# Reading a minibinder interface against a muconolactone isomerase domain

The target is a bacterial muconolactone isomerase domain-containing protein: MKIIALEKEIESFDPKDFQTHSKDEAMQVWELYKSGLIREIYFRDDKNLSVLVLECKDKSEAREILDTLPMVKNNLIDFEIIPLKAYPGFERLFENHK

The starting design is an 87-residue minibinder: NKKKNFSKKQQKAFDEAKKFAKVLAPSVEDEETAKEIQKLLEDPNLSFDEFLEIVEVFREAMKGSDSSADLRLLNSIEMRVEIIENN

Predicted starting complex, target first:
């Protein structure tokens, strides 16, 4: 299923920790992208917070995937997890009834 | 001792924003600009209006940046500026 993960900042941390974990974070994101668990990754245009499109089984697996990220492990960021379902409205375009 | 106009929440946000700015300032490519910013950030009398000028320098410097750490530092600064301006 498709799941949106919206990055949020965690309060009261040392600003240098973003620099400390930056390379390891990028490496783990790359591995998750190559494996297909992260389908898409963006920063918001209005804020420098990431948006992930995940492909996994459910919200619990999404949590496990996100917990592998170094910045999550080190309490620098967290994510709001939003499971998605298919848009149902297109079915009425293919009605073949009288 | 002059009374500040900031609430406790605003003063905490300003102090934190300055802390993040001190970490971000060395990433400004122009060395003289970076040194000037660092000096201003160490001044206990730095006003919020003067700080906003520094933030604008960061916004320009971070355009097209490929550093996720620097972009997140700028976001952390901007979120705290928003707290100050909206409270």
């Amino acid at each position: 299923m498709k799941i949106i993960a919206l990055e949020k900042e965690i309060e009261s941390f040392d600003p240098k920790d973003f620099q400390t974990h930056s390379k390891d974070e990028a490496m783990q994101v790359w591995e998750l992208y190559k494996s297909g668990l992260i389908r898409e990754i963006y920063f918001r245009d209005d804020k420098n917070l990431s948006v992930l499109v995940l492909e996994c089984k459910d919200k619990s697996e999404a949590r496990e995937i996100l917990d592998t990220l170094p910045m999550v492990k080190n309490n620098l960021i967290d994510f709001e997890i939003i499971p998605l379902k298919a848009y149902p409205g297109f079915e009425r375009l293919f009605e073949n009834h009288k | 001792n002059k009374k500040k106009n900031f609430s406790k929440k605003q003063q905490k946000a300003f102090d934190e924003a300055k802390k993040f700015a001190k970490v971000l300032a060395p990433s400004v490519e122009d060395e003289e600009t970076a040194k000037e910013i660092q000096k201003l950030l160490e001044d206990p009398n730095l006003s919020f209006d003067e700080f906003l000028e520094i933030v604008e320098v960061f916004r320009e410097a971070m355009k097209g940046s490929d550093s996720s750490a620097d972009l997140r530092l700028l976001n952390s600064i901007e979120m705290r500026v928003e707290i100050i301006e909206n409270n």

The target site combines nonpolar residues (Phe13, Pro15, Phe18, Phe43, Leu49, Met71, Ile77) with acidic ones (Glu7, Glu9, Glu11, Glu25), neutral polar ones (Gln19, Ser22, Asn48, Ser50), and Lys16 and Lys47.

All structures and binding changes here are computed, not measured. Each variant is compared with the parent sequence, the best design so far, and substitutions always refer to the binder.

## S68D

Ser68 lies in helix 4 of the starting binder, which has no reliable pose from which to read contacts. True or false: S68D would favor binding?

False; predicted binding is about the same. The pose stays uncertain, and the substitution is not kept.

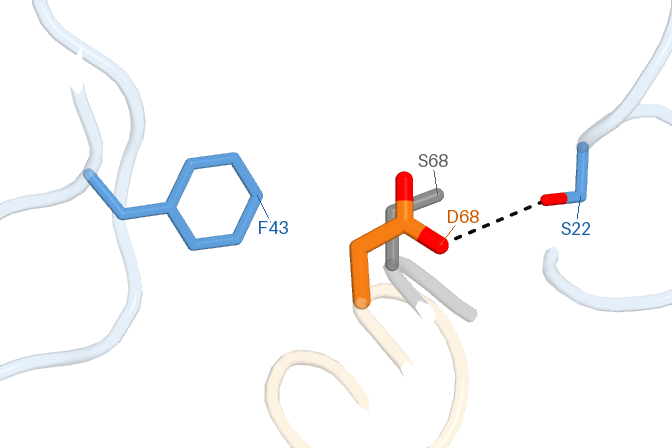
S68D near target Ser22 and Phe43, with the old side chain gray, the new one orange and target residues blue. Each close-up shows one of several predicted models, with close polar atoms joined by dashes; the description keeps to bonds found in a majority of the models.

## D70L/L73Y

In helix 4, Asp70 loses its charge and Leu73 becomes aromatic; neither has an assignable partner. Does this strengthen or weaken binding?

It is predicted to weaken it. With the binder's placement still unsettled, contacts cannot say why.

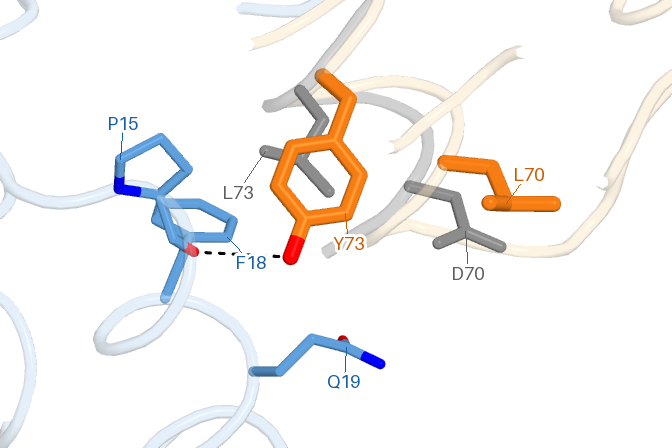
L73Y and D70L with target Pro15, Phe18 and Gln19.

## K19E/L73M/S76A

This variant reverses the charge of Lys19 in helix 1 and replaces Leu73 and Ser76 in helix 4. What is the expected effect?

Binding is expected to diminish. No dependable pose emerges, and the three effects cannot be separated.

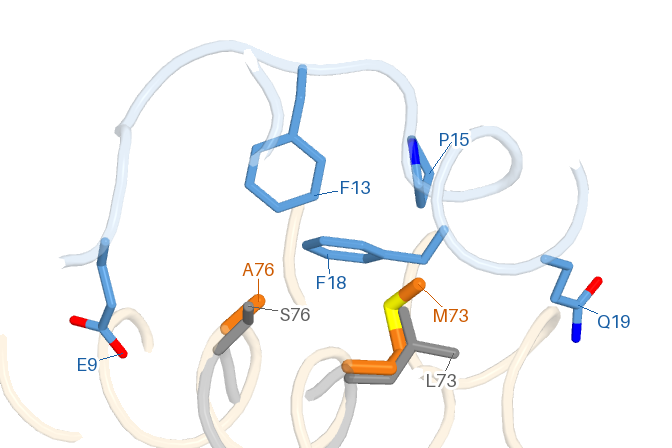
L73M and S76A with target Glu9, Phe13, Pro15, Phe18 and Gln19.

## K19L/R72I/R80E

The binder gives up three positive side chains: Lys19, and Arg72 and Arg80 in helix 4. Is that likely to hurt the interaction?

Yes, the prediction is worse. Losing positive charge may suit an acidic site poorly, though the pose is too uncertain to confirm this.

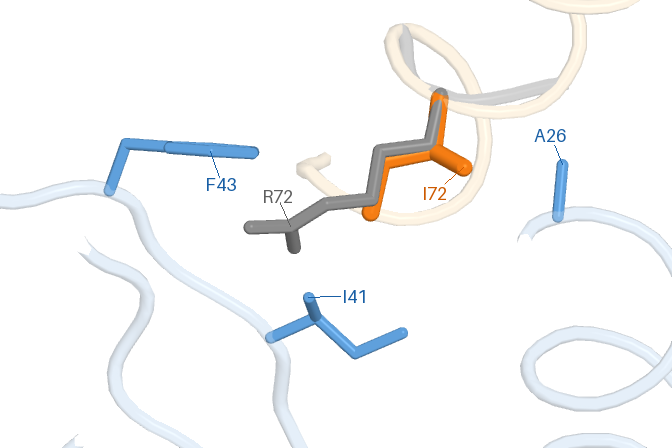
R72I with target Ala26, Ile41 and Phe43, the old binder overlaid on the new pose.

## S68E/A69I/R72L

Along helix 4, Ser68 becomes acidic, while Ala69 and Arg72 become branched and nonpolar. Worth trying?

Probably not; binding is predicted to fall. The added nonpolar groups do not settle the binder into place.

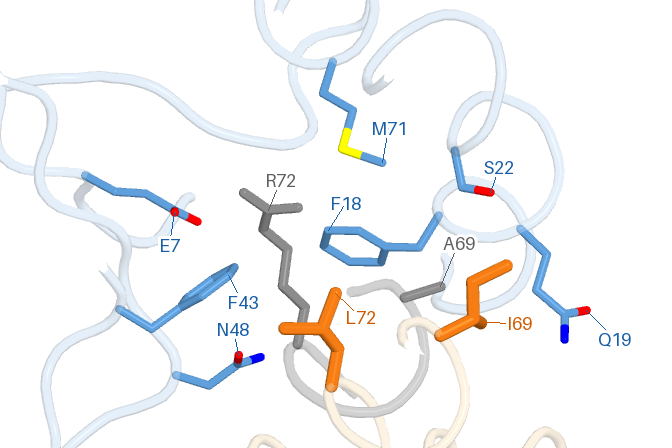
R72L and A69I with target Glu7, Phe18, Gln19, Ser22 and Phe43.

## V23D/R72L

Val23 in helix 1 becomes aspartate, and Arg72 becomes leucine. Is this an improvement or a regression?

A predicted regression, again without readable contacts. The starting design remains the parent sequence.

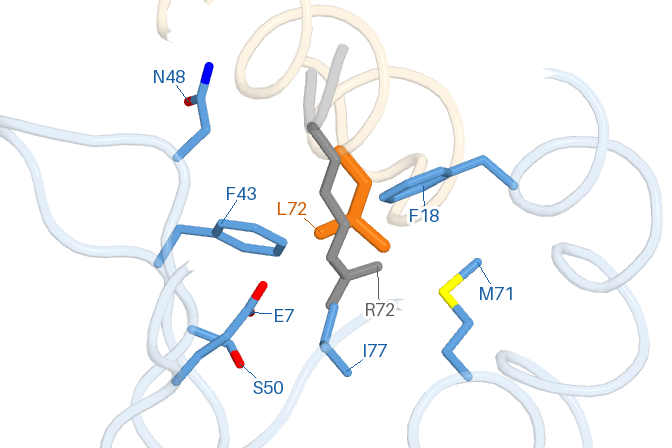
R72L with target Glu7, Phe18, Phe43, Met71 and Ile77.

## N75Q

Asn75 in helix 4, with no assignable contacts, gains one methylene and keeps its amide. True or false: this would favor binding?

True, according to the prediction, and a defined pose appears. Binder Gln75 hydrogen-bonds to target Glu9 and the backbone of Asn48, and rests against Glu9, Lys47, Asn48 and Leu49. The extra length probably lets one amide span two target loops. This variant becomes the parent sequence.

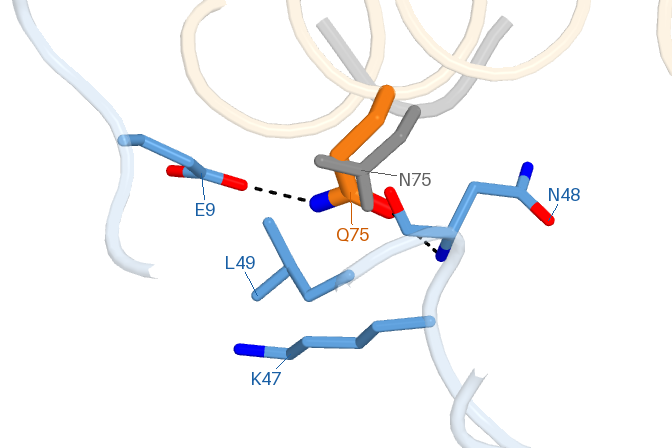
N75Q with target Glu9, Lys47, Asn48 and Leu49.

## K35A/M79R

Binder Lys35 in helix 2 has no consistent target contact, while Met79 in helix 4 lies against target Glu9. Do these substitutions strengthen or weaken binding?

They are predicted to weaken it, and are dropped. Yet Arg79 forms salt bridges with target Glu9 and Glu11, and binder Val23 gains a backbone hydrogen bond to target Gln19. These contacts do not explain the loss.

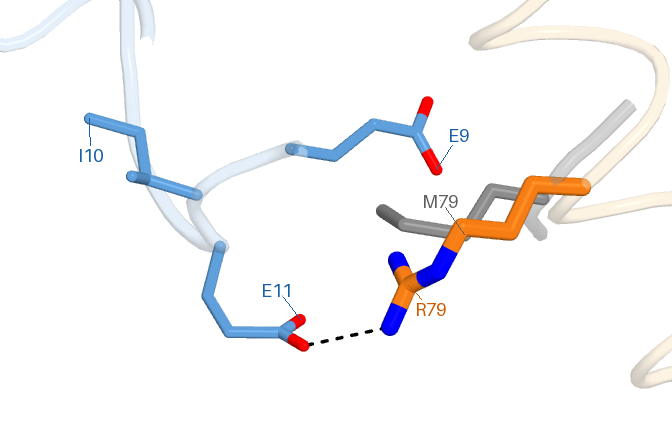
M79R with target Glu9, Ile10 and Glu11.

## F20E/Q75A/E82S

Binder Phe20 in helix 1 sits against target Phe13, Pro15 and Phe18. In helix 4, Gln75 links the two target loops and Glu82 grazes target Lys47. What effect should we expect from replacing all three?

Predicted binding drops sharply, and the pose becomes unreliable. Alanine cannot supply the amide's hydrogen bonds, and glutamate is a poor match for a nonpolar patch; either could contribute.

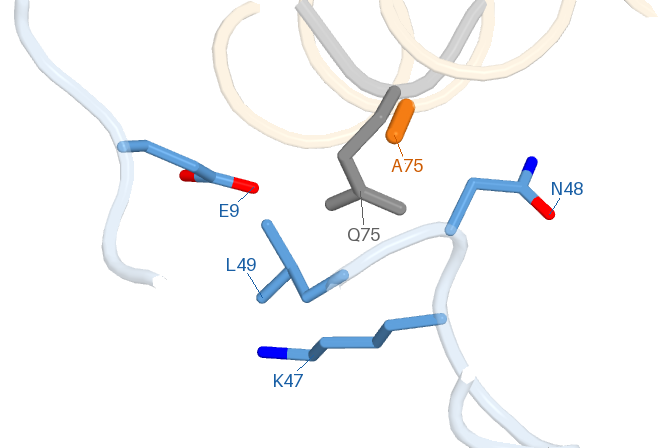
Q75A overlaid on the earlier pose, with target Glu9, Lys47, Asn48 and Leu49.

## Q75R/S76D/E82K

Here the hydrogen-bonding Gln75 changes along with binder Ser76 and Glu82, which lightly touch target Phe18 and Lys47, respectively. Is this likely to hurt?

Yes, a large loss is predicted, with no trustworthy pose. Arginine may fail to reproduce the amide's geometry, and aspartate may be unwelcome beside target Phe18.

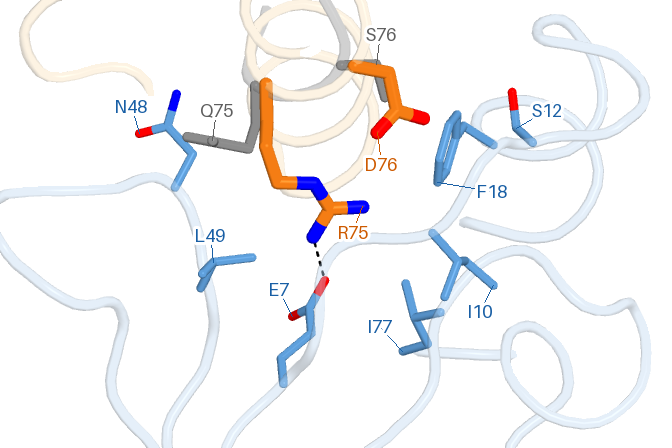
Q75R and S76D with target Glu7, Phe18, Asn48 and Leu49.

## L71S/M79N/E82D

Binder Leu71 in helix 4 nestles against target Phe43 and Asn48, with a backbone hydrogen bond to the latter. Binder Met79 meets target Glu9, and Glu82 skims target Lys47. Is shortening all three worthwhile?

Probably not; predicted binding falls steeply and the placement becomes uncertain. Small polar side chains plausibly give up too much packing.

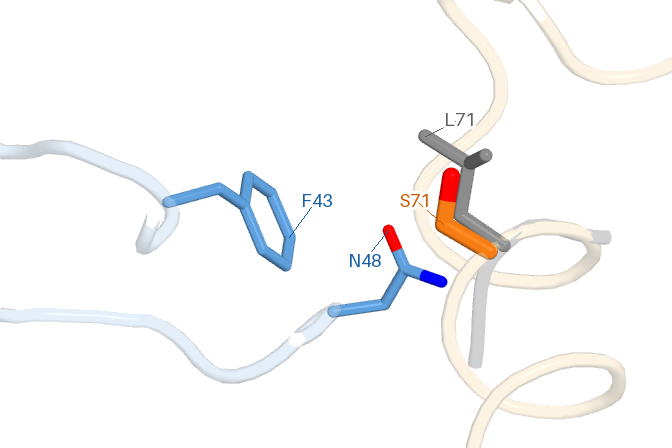
L71S with target Phe43 and Asn48.

## A69L

Binder Ala69 lies against target Phe18 and Gln19, and leucine offers more nonpolar surface. Improvement or regression?

A large predicted regression, with loss of the defined pose. This single substitution suggests that helix 4 approaches the target too closely here to fit a bulky group.

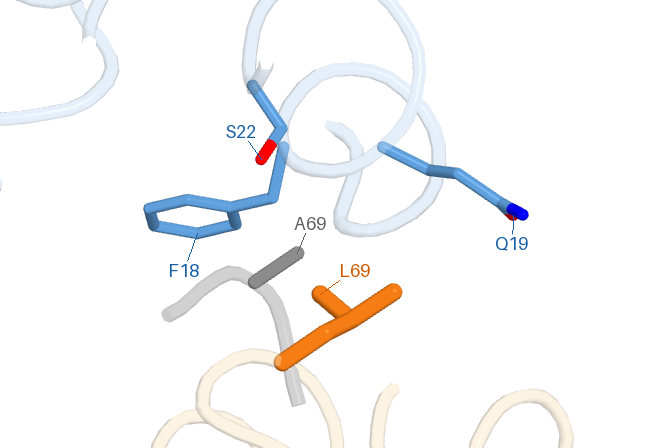
A69L with target Phe18, Gln19 and Ser22.

## A69G/L71R

Now Ala69 loses its methyl group, and binder Leu71, beside target Phe43 and Asn48, becomes arginine. True or false: the pair would favor binding?

True; predicted binding improves, and both enter the parent sequence. Gly69 makes a backbone hydrogen bond to target Ser22, while Arg71 retains the packing and hydrogen-bonds to target Asn48. Binder Asp70 and the Val23 backbone gain hydrogen bonds to target Gln19, and binder Arg72 settles against target Glu7. Glycine may allow a closer fit, although this pair alone cannot assign credit.

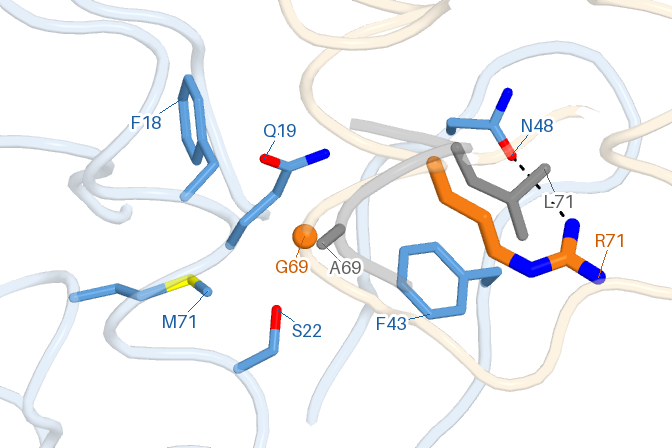
L71R and A69G with target Phe18, Gln19, Ser22, Phe43 and Asn48.

## F20E/Q75M/M79R

Binder Phe20 now contacts target Pro15, Gln75 bonds to target Glu9 and Asn48, and Met79 also touches that glutamate. Would this set strengthen or weaken binding?

It is predicted to weaken it greatly, leaving no reliable pose. Methionine has roughly glutamine's reach but lacks its amide, and the charge at position 20 may add to the damage.

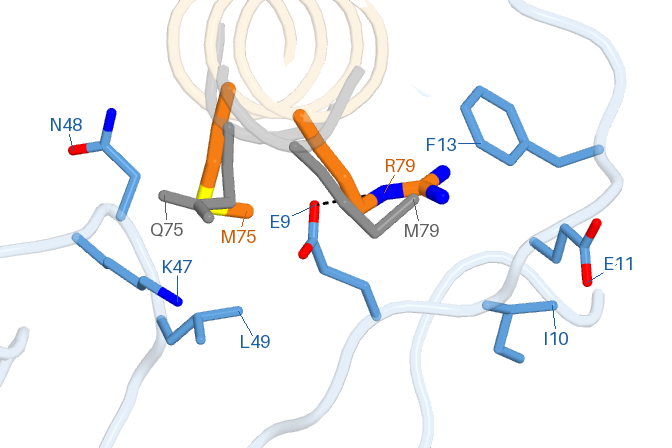
Q75M and M79R with target Glu9, Glu11, Lys47, Asn48 and Leu49.

## K19M/R72A

Binder Lys19 leans on target Pro15. Binder Arg72 forms a salt bridge with target Glu7 and lies against Phe18, Phe43, Met71 and Ile77. What is the expected effect of replacing both?

Binding is expected to diminish greatly, and the pose is no longer dependable. Arg72 is the likelier cause, since alanine replaces neither its charge nor its long stem, but it is not tested alone.

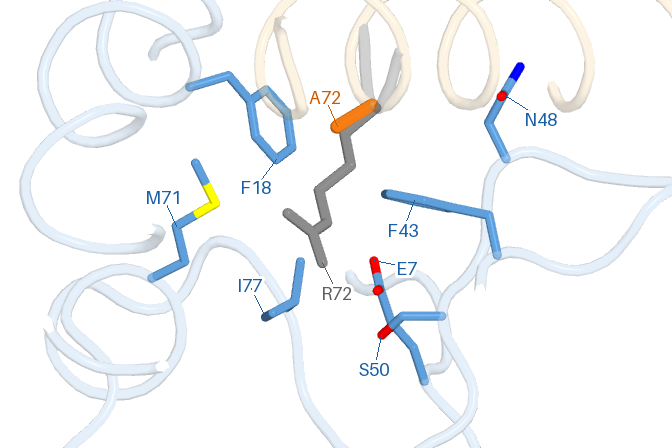
R72A overlaid on the earlier pose, with target Glu7, Phe18, Phe43, Met71 and Ile77.

## G69A

Gly69, whose backbone bonds to target Ser22, returns to alanine. Is one methyl group likely to hurt?

Yes, predicted binding declines. Ala69 touches target Phe18, but the Ser22 bond disappears, as does the bond from binder Asp70 to target Gln19. This isolates a benefit of glycine, probably its small size, and Gly69 stays.

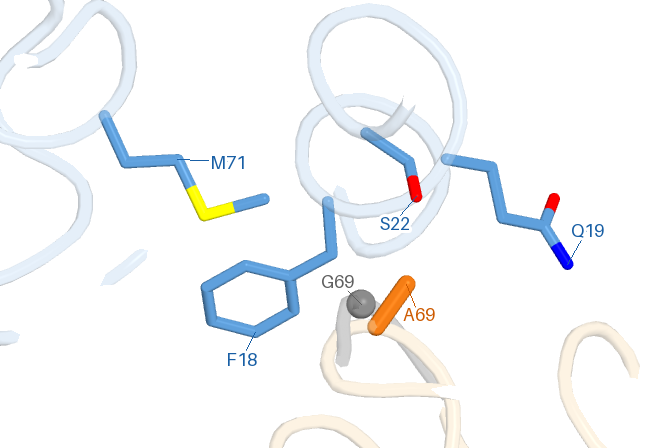
G69A with target Phe18, Gln19, Ser22 and Met71.

## G64N/S67D/M79R

In the binder loop before helix 4, Gly64 has no lasting contact and Ser67 just reaches target Ser22. Binder Met79 rests on target Glu9. Are these changes worth making?

Probably, yes; a gain is predicted, and all three carry forward. Asp67 hydrogen-bonds to target Ser22, while Gly69 loses that bond. Arg79 forms salt bridges with target Glu9 and Glu11, and Asn64 finds no steady partner. Charge pairing may help, but the same bridges appear in the unfavorable K35A/M79R, so they do not guarantee a gain.

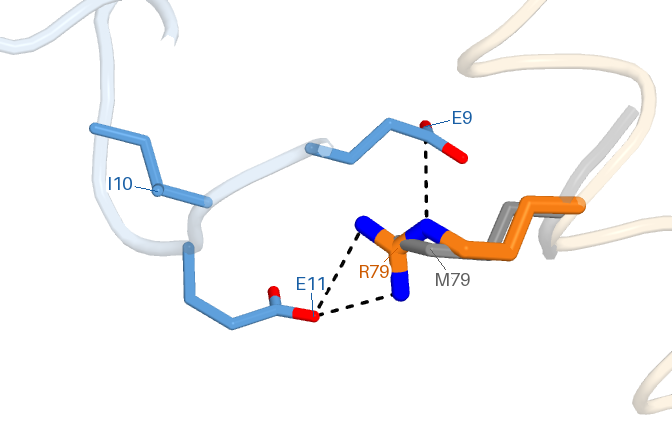
M79R with target Glu9, Ile10 and Glu11.

## Q75N

Gln75, still bonded to target Glu9 and the Asn48 backbone, reverts to asparagine within this remodelled interface. Improvement or regression?

A large predicted regression. Asn75 touches target Asn48 and Leu49 but makes neither hydrogen bond, supporting the idea that the amide needs glutamine's reach.

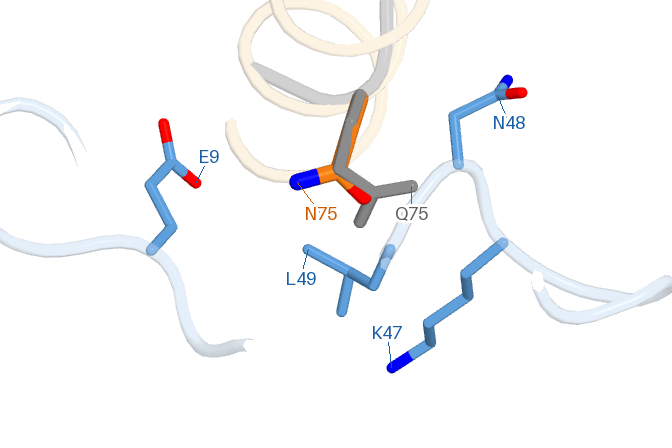
Q75N with target Glu9, Lys47, Asn48 and Leu49.

## R71L/S76G

Binder Arg71 contacts target Phe43 and hydrogen-bonds to Asn48, while binder Ser76 brushes target Glu9, Phe13 and Phe18. True or false: replacing them would favor binding?

True; the prediction improves, and both are kept. Leu71 lies against target Phe43 and Asn48, bonding to the latter through its own backbone, and Gly76 only grazes target Glu9. Binder Ser68 loses contact with target Phe43, and binder Glu16 nears the like-charged target Glu11. The contacts offer no clear explanation for the gain.

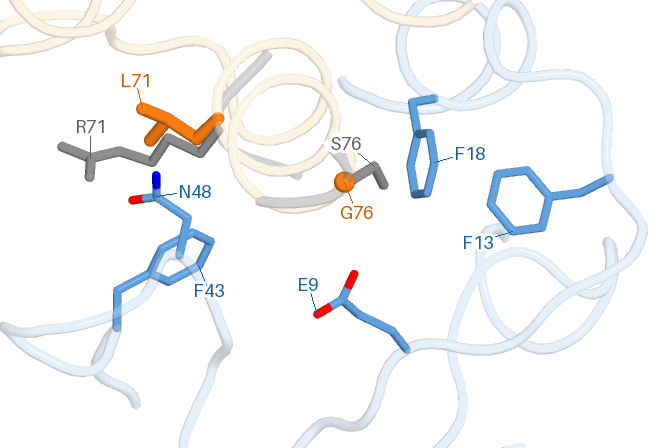
R71L and S76G with target Glu9, Phe13, Phe18, Phe43 and Asn48.

## What the target wants

The best design carries G64N/S67D/A69G/N75Q/S76G/M79R and has a confidently modelled interface, with far better predicted binding than the start: NKKKNFSKKQQKAFDEAKKFAKVLAPSVEDEETAKEIQKLLEDPNLSFDEFLEIVEVFREAMKNSDDSGDLRLLQGIERRVEIIENN

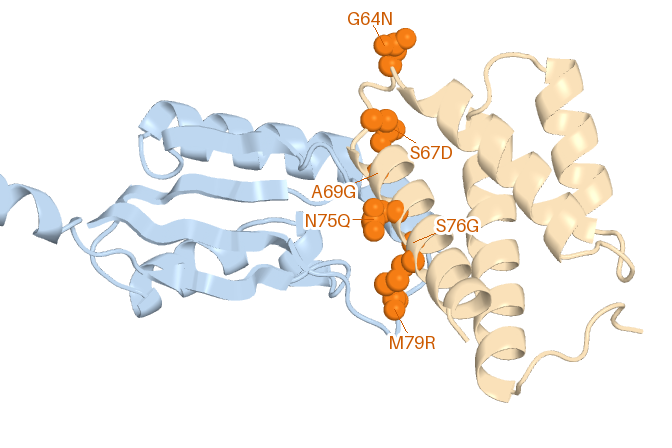
The final complex, with the target pale blue, the binder pale orange and side chains that differ from the start as orange spheres.

The predictions favor an interface carried by binder helix 4. The clearest preferences are glutamine at 75, long enough to join target Glu9 to the Asn48 backbone, and glycine at 69, where space appears tight.

Support for other positions comes from combined substitutions and modelled contacts. Binder Arg72 pairs with target Glu7 while covering nonpolar residues, Arg79 pairs with target Glu9 and Glu11, and Arg80 also reaches target Glu11. Nonpolar binder residues supply packing: Leu71 on target Phe43, Leu73 on target Pro15 and Phe18, and Phe20 and Val23 around target Pro15. Binder Asp67 hydrogen-bonds to target Ser22, as binder Ser27 and Asp70 do to target Gln19.

The predictions argue against bulk at 69 and against shortening or removing the amide at 75. Less directly, they disfavor losing Arg72 or placing an acid at 20.